A histidine tucked between two cysteines, in a Cys-Gly-His-Cys stretch, was the most distinctive residue of this site. It lay near the start of a helix in the target, a bacterial heavy metal transport/detoxification protein, whose sequence here may represent a single domain.

Target sequence: METTTLNIPNITCGHCVMTISRELGEIEGVARVQGDPEAKTITVDWAPPATLDGIRAVLKEINYPAA

The starting design was a minibinder of 94 residues: SFEEVAALAEYGLYLFVDRETGRIRGRFELGGAVAEFEASASPENLEEQAKFFDAVWEYIESLPSPEERRRLKEALREFRRAVLAEQERLAAQQ

A model of the two together, with the target as the first chain:
Amino acid sequence: METTTLNIPNITCGHCVMTISRELGEIEGVARVQGDPEAKTITVDWAPPATLDGIRAVLKEINYPAA
Amino acid sequence: SFEEVAALAEYGLYLFVDRETGRIRGRFELGGAVAEFEASASPENLEEQAKFFDAVWEYIESLPSPEERRRLKEALREFRRAVLAEQERLAAQQ
């Protein structure tokens, strides 16, 4: 189980975090998603078959690319 | 004026663009539920889009059929891609 924190500059509010949490949570292998709208970060607990590249790709697709 | 540039009508999702002003309007209307946003290509407008997608997602989660929820979630993702693509087109034209 890997834990990764990503900086996401496009986060502006709690609704942004909710959107990200919902989309990342549907990736097989993502166990937990927590966001901090003030810090503009998302922390993801993930394991195979999920990959960090896959998580970053979904974030880009939904217009919340990680820095 | 706004013109419709995309629709997933069976899912109640509609996308409009006003090319003169560079503004985008998204609308969801299904089963008596209504949500909409208006934005531009600018990143500062992501809050209104996020509220819209959150509202539509909450409606989808209220539906009793797992298959209907799955289909609407897929449609919503396709709609989000269309919004992003249009925002990128508008940004490139400026």

Structures and outcomes alike came from computation, and none was measured by experiment. Each candidate was made from the best design so far, called the reference, and compared with it. The starting design, which could not be placed on the target with confidence, was the first reference.

The bottom line on p.Trp57Lys was poorer predicted binding. The change replaced a broad aromatic ring with a flexible, positive side chain on the first of the binder's two interface helices. Neither version docked convincingly, so contacts could not explain the decline, and tryptophan stayed.

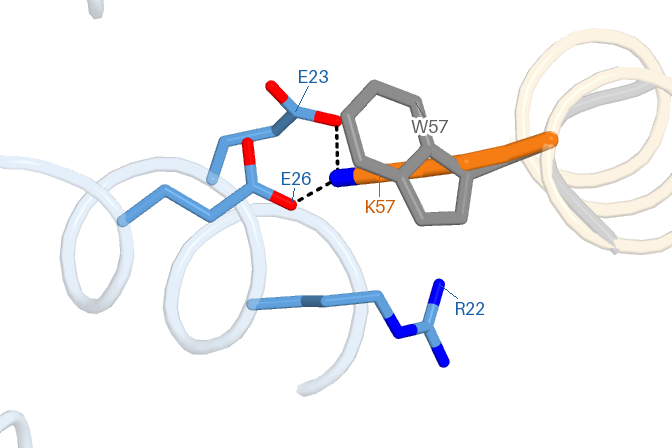
The p.Trp57Lys change near target Arg22, Glu23 and Glu26, with the old binder laid onto the new pose, the old side chain gray, the new one orange and target residues blue. In every panel, a dashed line is a polar contact in that particular model; only those that persist from model to model count as bonds in the text.

The computed binding verdict on p.Glu58Asp was roughly steady. This shortened the neighboring side chain while preserving its negative charge. The binder still had no reliable placement, so the comparison said little about the position, and the change was set aside.

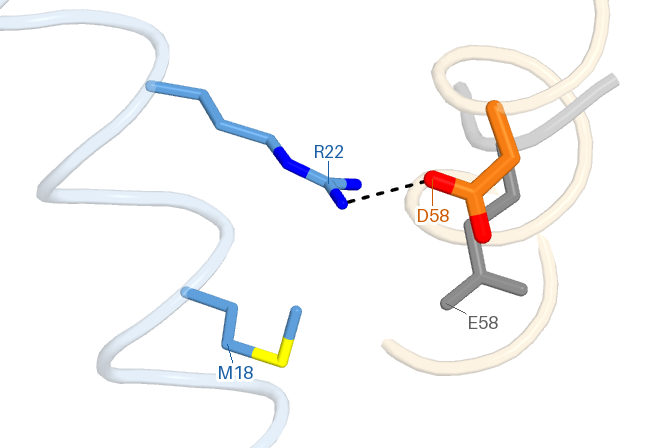
The p.Glu58Asp change beside target Met18 and Arg22.

What p.Asp54Asn produced was far tighter predicted binding. The binder now settled against the target helix, where Asn54 hydrogen-bonded to the backbone of His15 and Thr19 and to the side chains of Thr19 and Arg22. It also lay against target Met18, and its own backbone accepted a hydrogen bond from Arg22. An amide can donate hydrogen bonds to backbone carbonyls, whereas a charged carboxylate cannot, which probably explained why so small a swap mattered. This candidate became the reference.

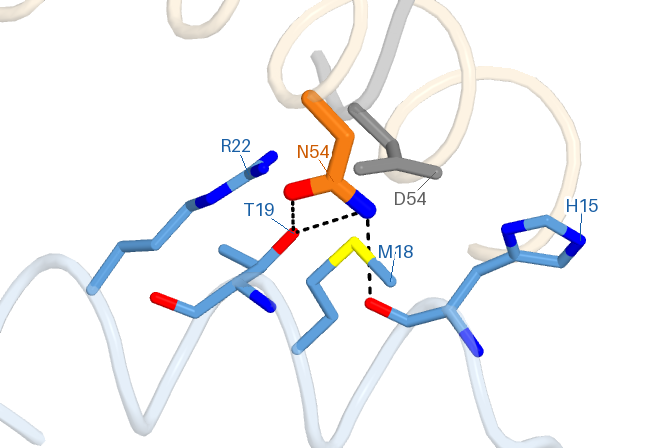
The p.Asp54Asn change among target His15, Met18, Thr19 and Arg22.

When p.Phe53Tyr and p.Glu58Asp were made together, predicted binding went up sharply. Tyr53 only grazed target Thr19, where phenylalanine had made no consistent contact, and Asp58 preserved the salt bridge to target Arg22. Binder Asn54 traded its hydrogen bond to the Thr19 side chain for packing, while Arg80, on the second helix, gained a hydrogen bond to Thr19 and a salt bridge to target Glu23. Neither change could be credited alone, since p.Glu58Asp had been tested singly only before the binder docked. Both were carried forward.

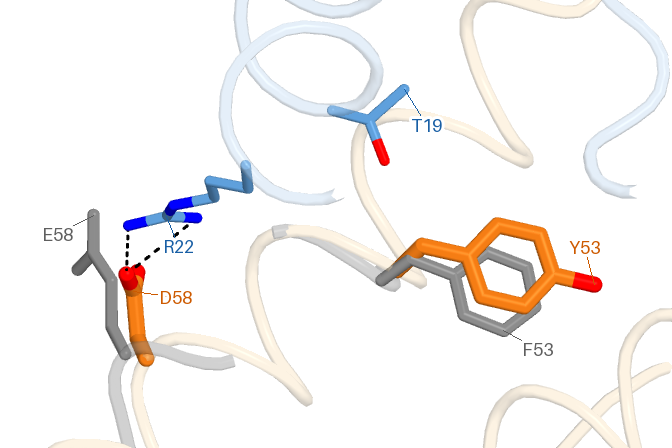
The p.Phe53Tyr and p.Glu58Asp changes near target Thr19 and Arg22.

For p.Asn54Gln, the bottom line was much poorer modelled binding. Glutamine offered the same amide on a side chain one carbon longer, yet the binder no longer found a dependable position. The hydrogen bonds to the target helix apparently required the right reach as well as the right group. Asn54 was retained.

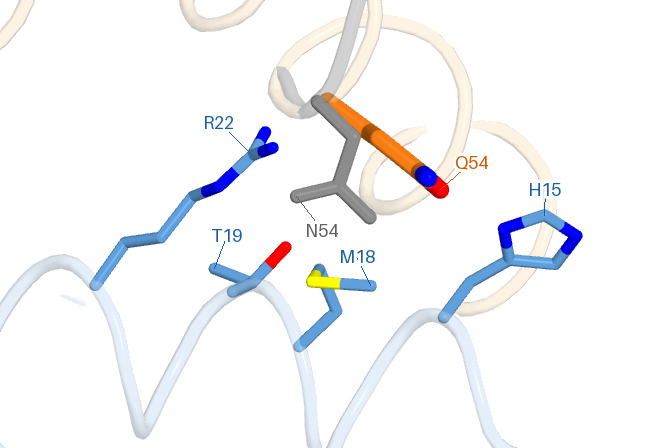
The p.Asn54Gln change with target His15, Met18, Thr19 and Arg22.

The verdict on p.Asn54Glu was that predicted binding worsened greatly. Glu54 hydrogen-bonded to target His15 and kept both the Met18 packing and its own backbone bond to Arg22. However, the bonds to the target's backbone and the side-chain bond to Arg22 disappeared, and binder Leu84 lost contact with target Asn63. Glutamate seemed to combine the drawbacks of extra length and no donor, and the reference stood.

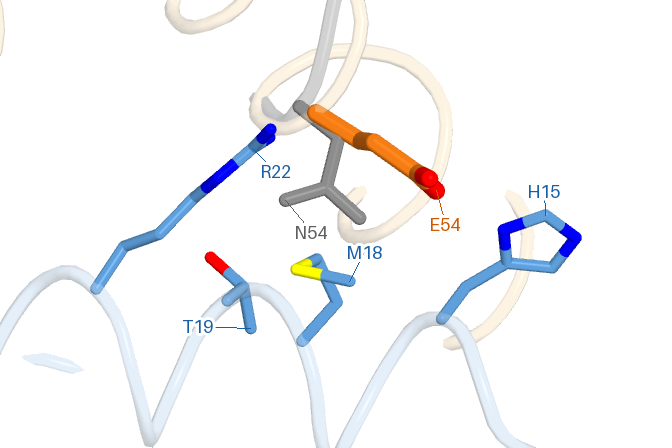
The p.Asn54Glu change facing target His15, Met18, Thr19 and Arg22.

What p.Glu44Gln and p.Ala50Met produced together was far weaker computed binding. Binder position 44, in a loop, made no lasting target contact in either form. On the first helix, Ala50 had rested against target His15, and Met50 also reached Cys16, Thr19 and Tyr64. Meanwhile, binder Asn54 lost its packing on Thr19 and shifted its hydrogen bond from that residue's backbone to its side chain, and Leu46 left target Asn10. Crowding by methionine was plausible, but the changes were never separated, and both were dropped.

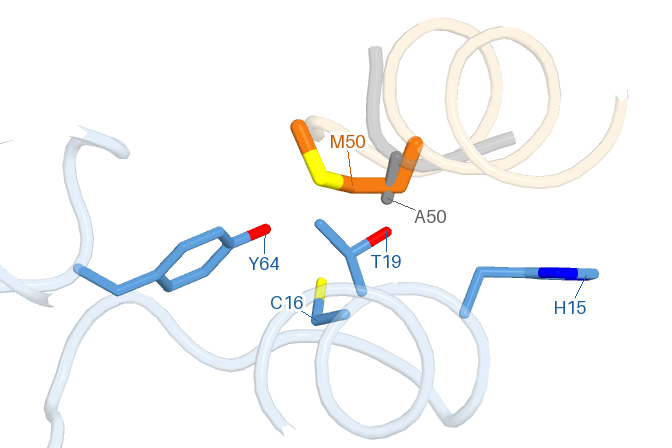
The p.Ala50Met change against target His15, Cys16, Thr19 and Tyr64.

With p.Lys51Met in the binder, predicted binding went up. Both side chains lay against target His15, but methionine did so without a charge, which may have suited the face of the ring. Farther away, binder Trp57 gained a hydrogen bond to target Glu23, binder Glu61 formed a salt bridge with target Arg22, and binder Arg77 met the target's own Glu61. This candidate became the reference.

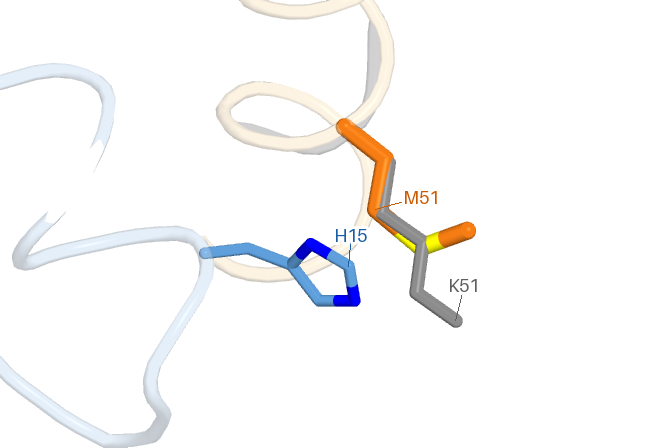
The p.Lys51Met change next to target His15.

The bottom line on p.Pro43Lys was poorer expected binding. Either residue in this binder loop merely brushed target Asn10. The losses were remote: binder Arg77 gave up its salt bridge and packing with target Glu61, and Arg81 no longer packed there. Proline's rigidity may have helped position the helices, though local contacts did not explain the result. Pro43 stayed.

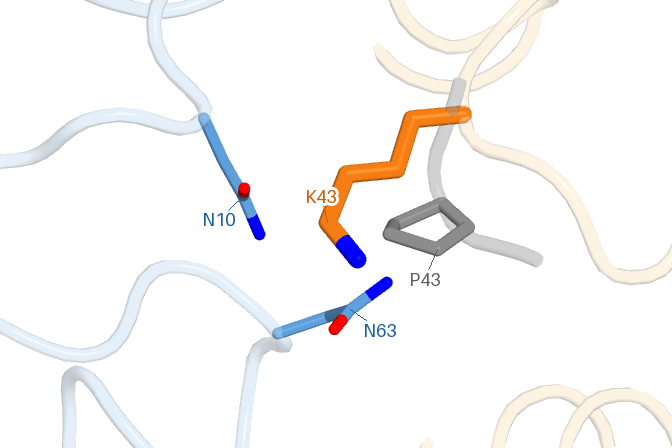
The p.Pro43Lys change near target Asn10 and Asn63.

On p.Met51Glu, the computed verdict was worsened binding. Glu51 still touched target His15 and even added a hydrogen bond to it, but binder Trp57 lost its bond to Glu23 and Arg77 disengaged from target Glu61. With lysine and glutamate both behind methionine, the position appeared to prefer an uncharged side chain, so Met51 was kept.

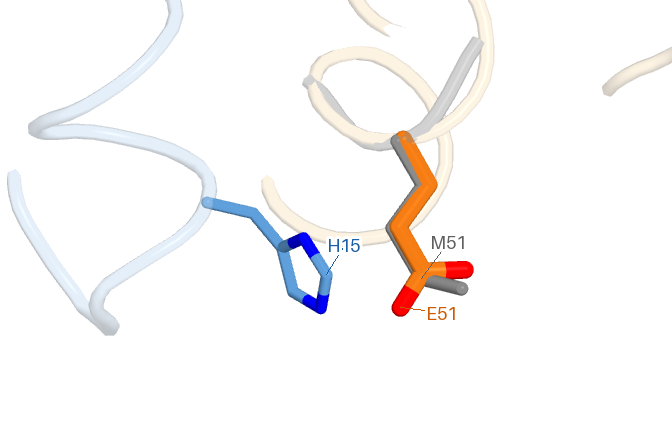
The p.Met51Glu change alongside target His15.

What p.Tyr53Leu produced was much weaker predicted binding. Leucine pressed against target Thr19, which tyrosine had only skimmed, and binder Ala50 and Asn54 made new hydrogen bonds to that threonine. Yet Asn54 lost its bond to the Thr19 backbone, Arg80 lost its bond to Thr19, and Arg77 lost its salt bridge to target Glu23. Tyrosine perhaps served mainly to support its neighbors' geometry, and it remained.

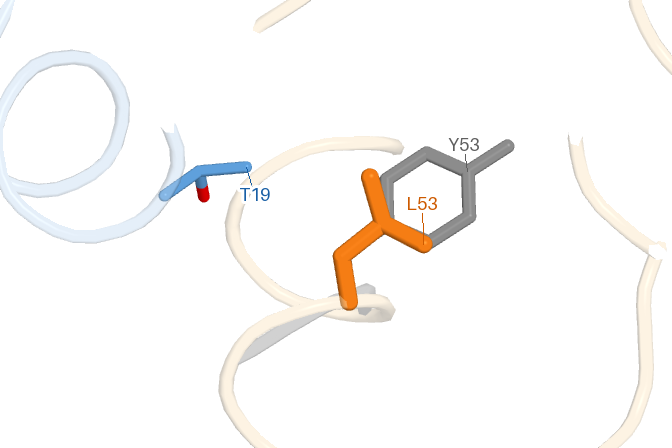
The p.Tyr53Leu change beside target Thr19.

When p.Arg80Glu was introduced, modelled binding went down steeply. From the second helix, Arg80 had hydrogen-bonded to target Thr19, formed a salt bridge with Glu23, and packed against Glu23 and Ile62. With glutamate, no trustworthy docking remained. Reversing the charge beside an acidic patch probably turned attraction into repulsion, and the candidate was discarded.

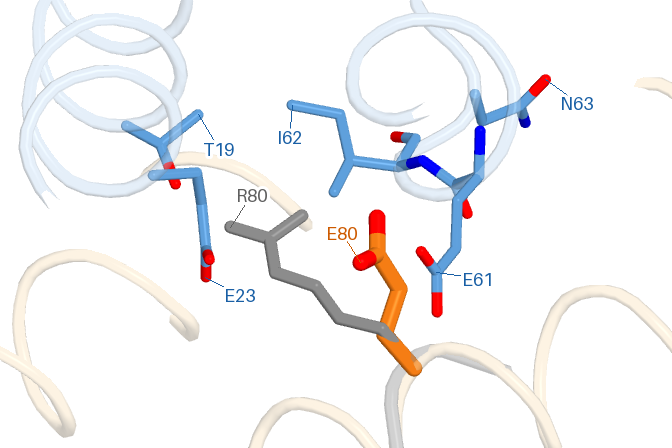
The p.Arg80Glu variant laid onto the reference's pose, near target Thr19, Glu23, Glu61, Ile62 and Asn63.

For p.Asn54Ser, the bottom line was far poorer predicted binding. Serine kept the hydrogen bonds with target Arg22, but lost those to the backbone of His15 and Thr19, along with the packing on Met18 and Thr19. Binder Trp57 also lost its bond to Glu23, and Arg77 let go of target Glu61. Serine was presumably too short to span the site, leaving asparagine the only residue tried with both suitable length and a donor group. The reference was unchanged.

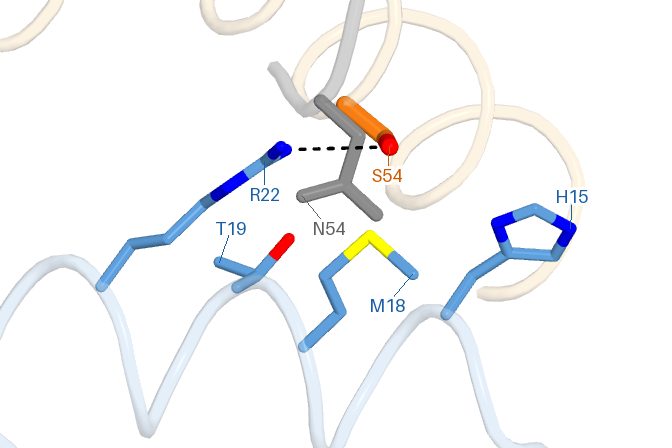
The p.Asn54Ser change opposite target His15, Met18, Thr19 and Arg22.

The predicted verdict on p.Trp57Tyr was essentially steady binding. Tyrosine still lay against target Arg22, although it lacked tryptophan's contact with Glu26 and hydrogen bond to Glu23. The salt bridge from binder Glu61 to Arg22 also vanished. Those interactions therefore looked dispensable here, provided an aromatic ring covered the arginine. With no clear gain, Trp57 stayed.

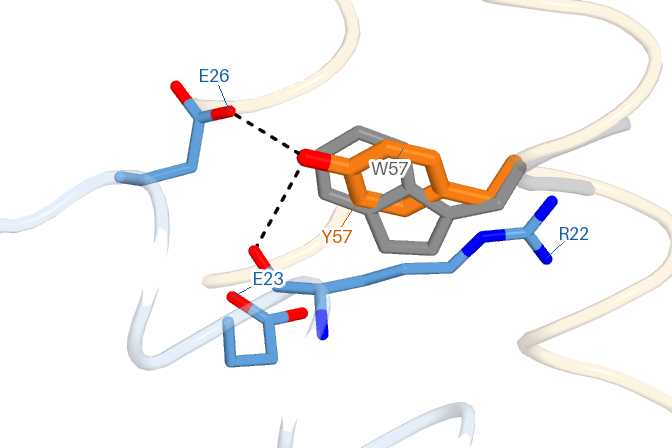
The p.Trp57Tyr change by target Arg22, Glu23 and Glu26.

What p.Lys73Leu produced was far weaker computed binding. Leucine preserved the packing against target Glu26 from the second helix but could not form lysine's salt bridge. Binder Arg77 also left target Glu61, while Arg80 exchanged its hydrogen bond to Thr19 for one to the backbone of Ile62. The positive charge likely helped hold this helix over the acidic surface, and Lys73 was retained.

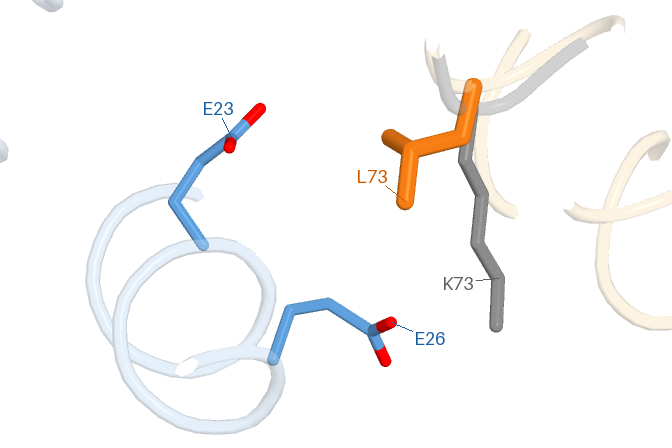
The p.Lys73Leu change near target Glu23 and Glu26.

With p.Asp58His in place, predicted binding went down a long way. Aspartate had formed a salt bridge with target Arg22, whereas histidine made no persistent contact. Binder Trp57 lost its bond to Glu23, and Arg77 gave up target Glu61 while pairing with Glu26. Since glutamate had also bridged to Arg22, negative charge seemed the important feature, and Asp58 stayed.

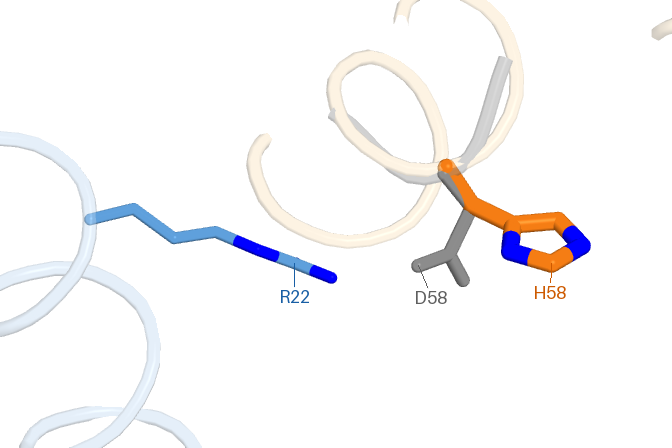
The p.Asp58His change facing target Arg22.

The best design overall carried p.Lys51Met, p.Phe53Tyr, p.Asp54Asn and p.Glu58Asp. It had a confidently modelled interface and was predicted to bind far better than the starting design.

Final sequence: SFEEVAALAEYGLYLFVDRETGRIRGRFELGGAVAEFEASASPENLEEQAMFYNAVWDYIESLPSPEERRRLKEALREFRRAVLAEQERLAAQQ

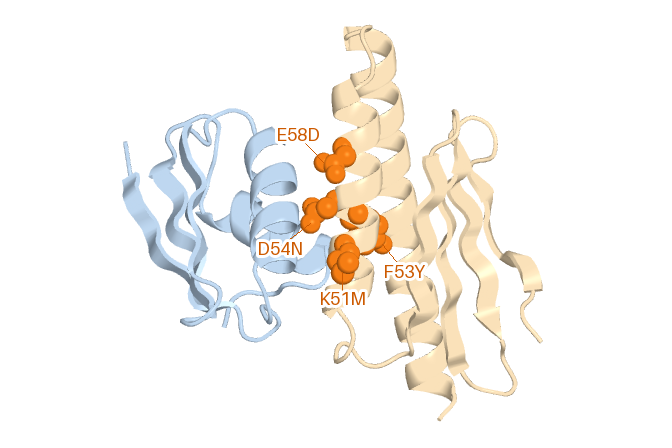
The whole final complex, with the target pale blue, the binder pale orange and the side chains that differ from the start as orange spheres.

Above all, the predictions favored asparagine at binder position 54, where a short, neutral amide could bond to the target's backbone at His15 and Thr19 and also engage Arg22. Around that arginine, they favored an acid at binder position 58 and an aromatic ring at 57. Against target His15, uncharged Met51 did best. Tyr53 outperformed leucine, Pro43 outperformed lysine, and keeping the small Ala50 looked prudent, though it was never tested alone.

On the second helix, the predictions favored positive side chains facing the target's acids: Lys73 at Glu26 and Arg80 at Glu23. Binder Arg77 and Arg81 extended that pattern to target Glu61, although neither was varied. The models argued against a longer, shorter or acidic residue at binder position 54, a charge at 51, and removing or reversing the charges at 58, 73 and 80. They also warned against prizing extra local contacts when these came at the expense of Asn54's bonds to the target backbone or the second helix's salt bridges.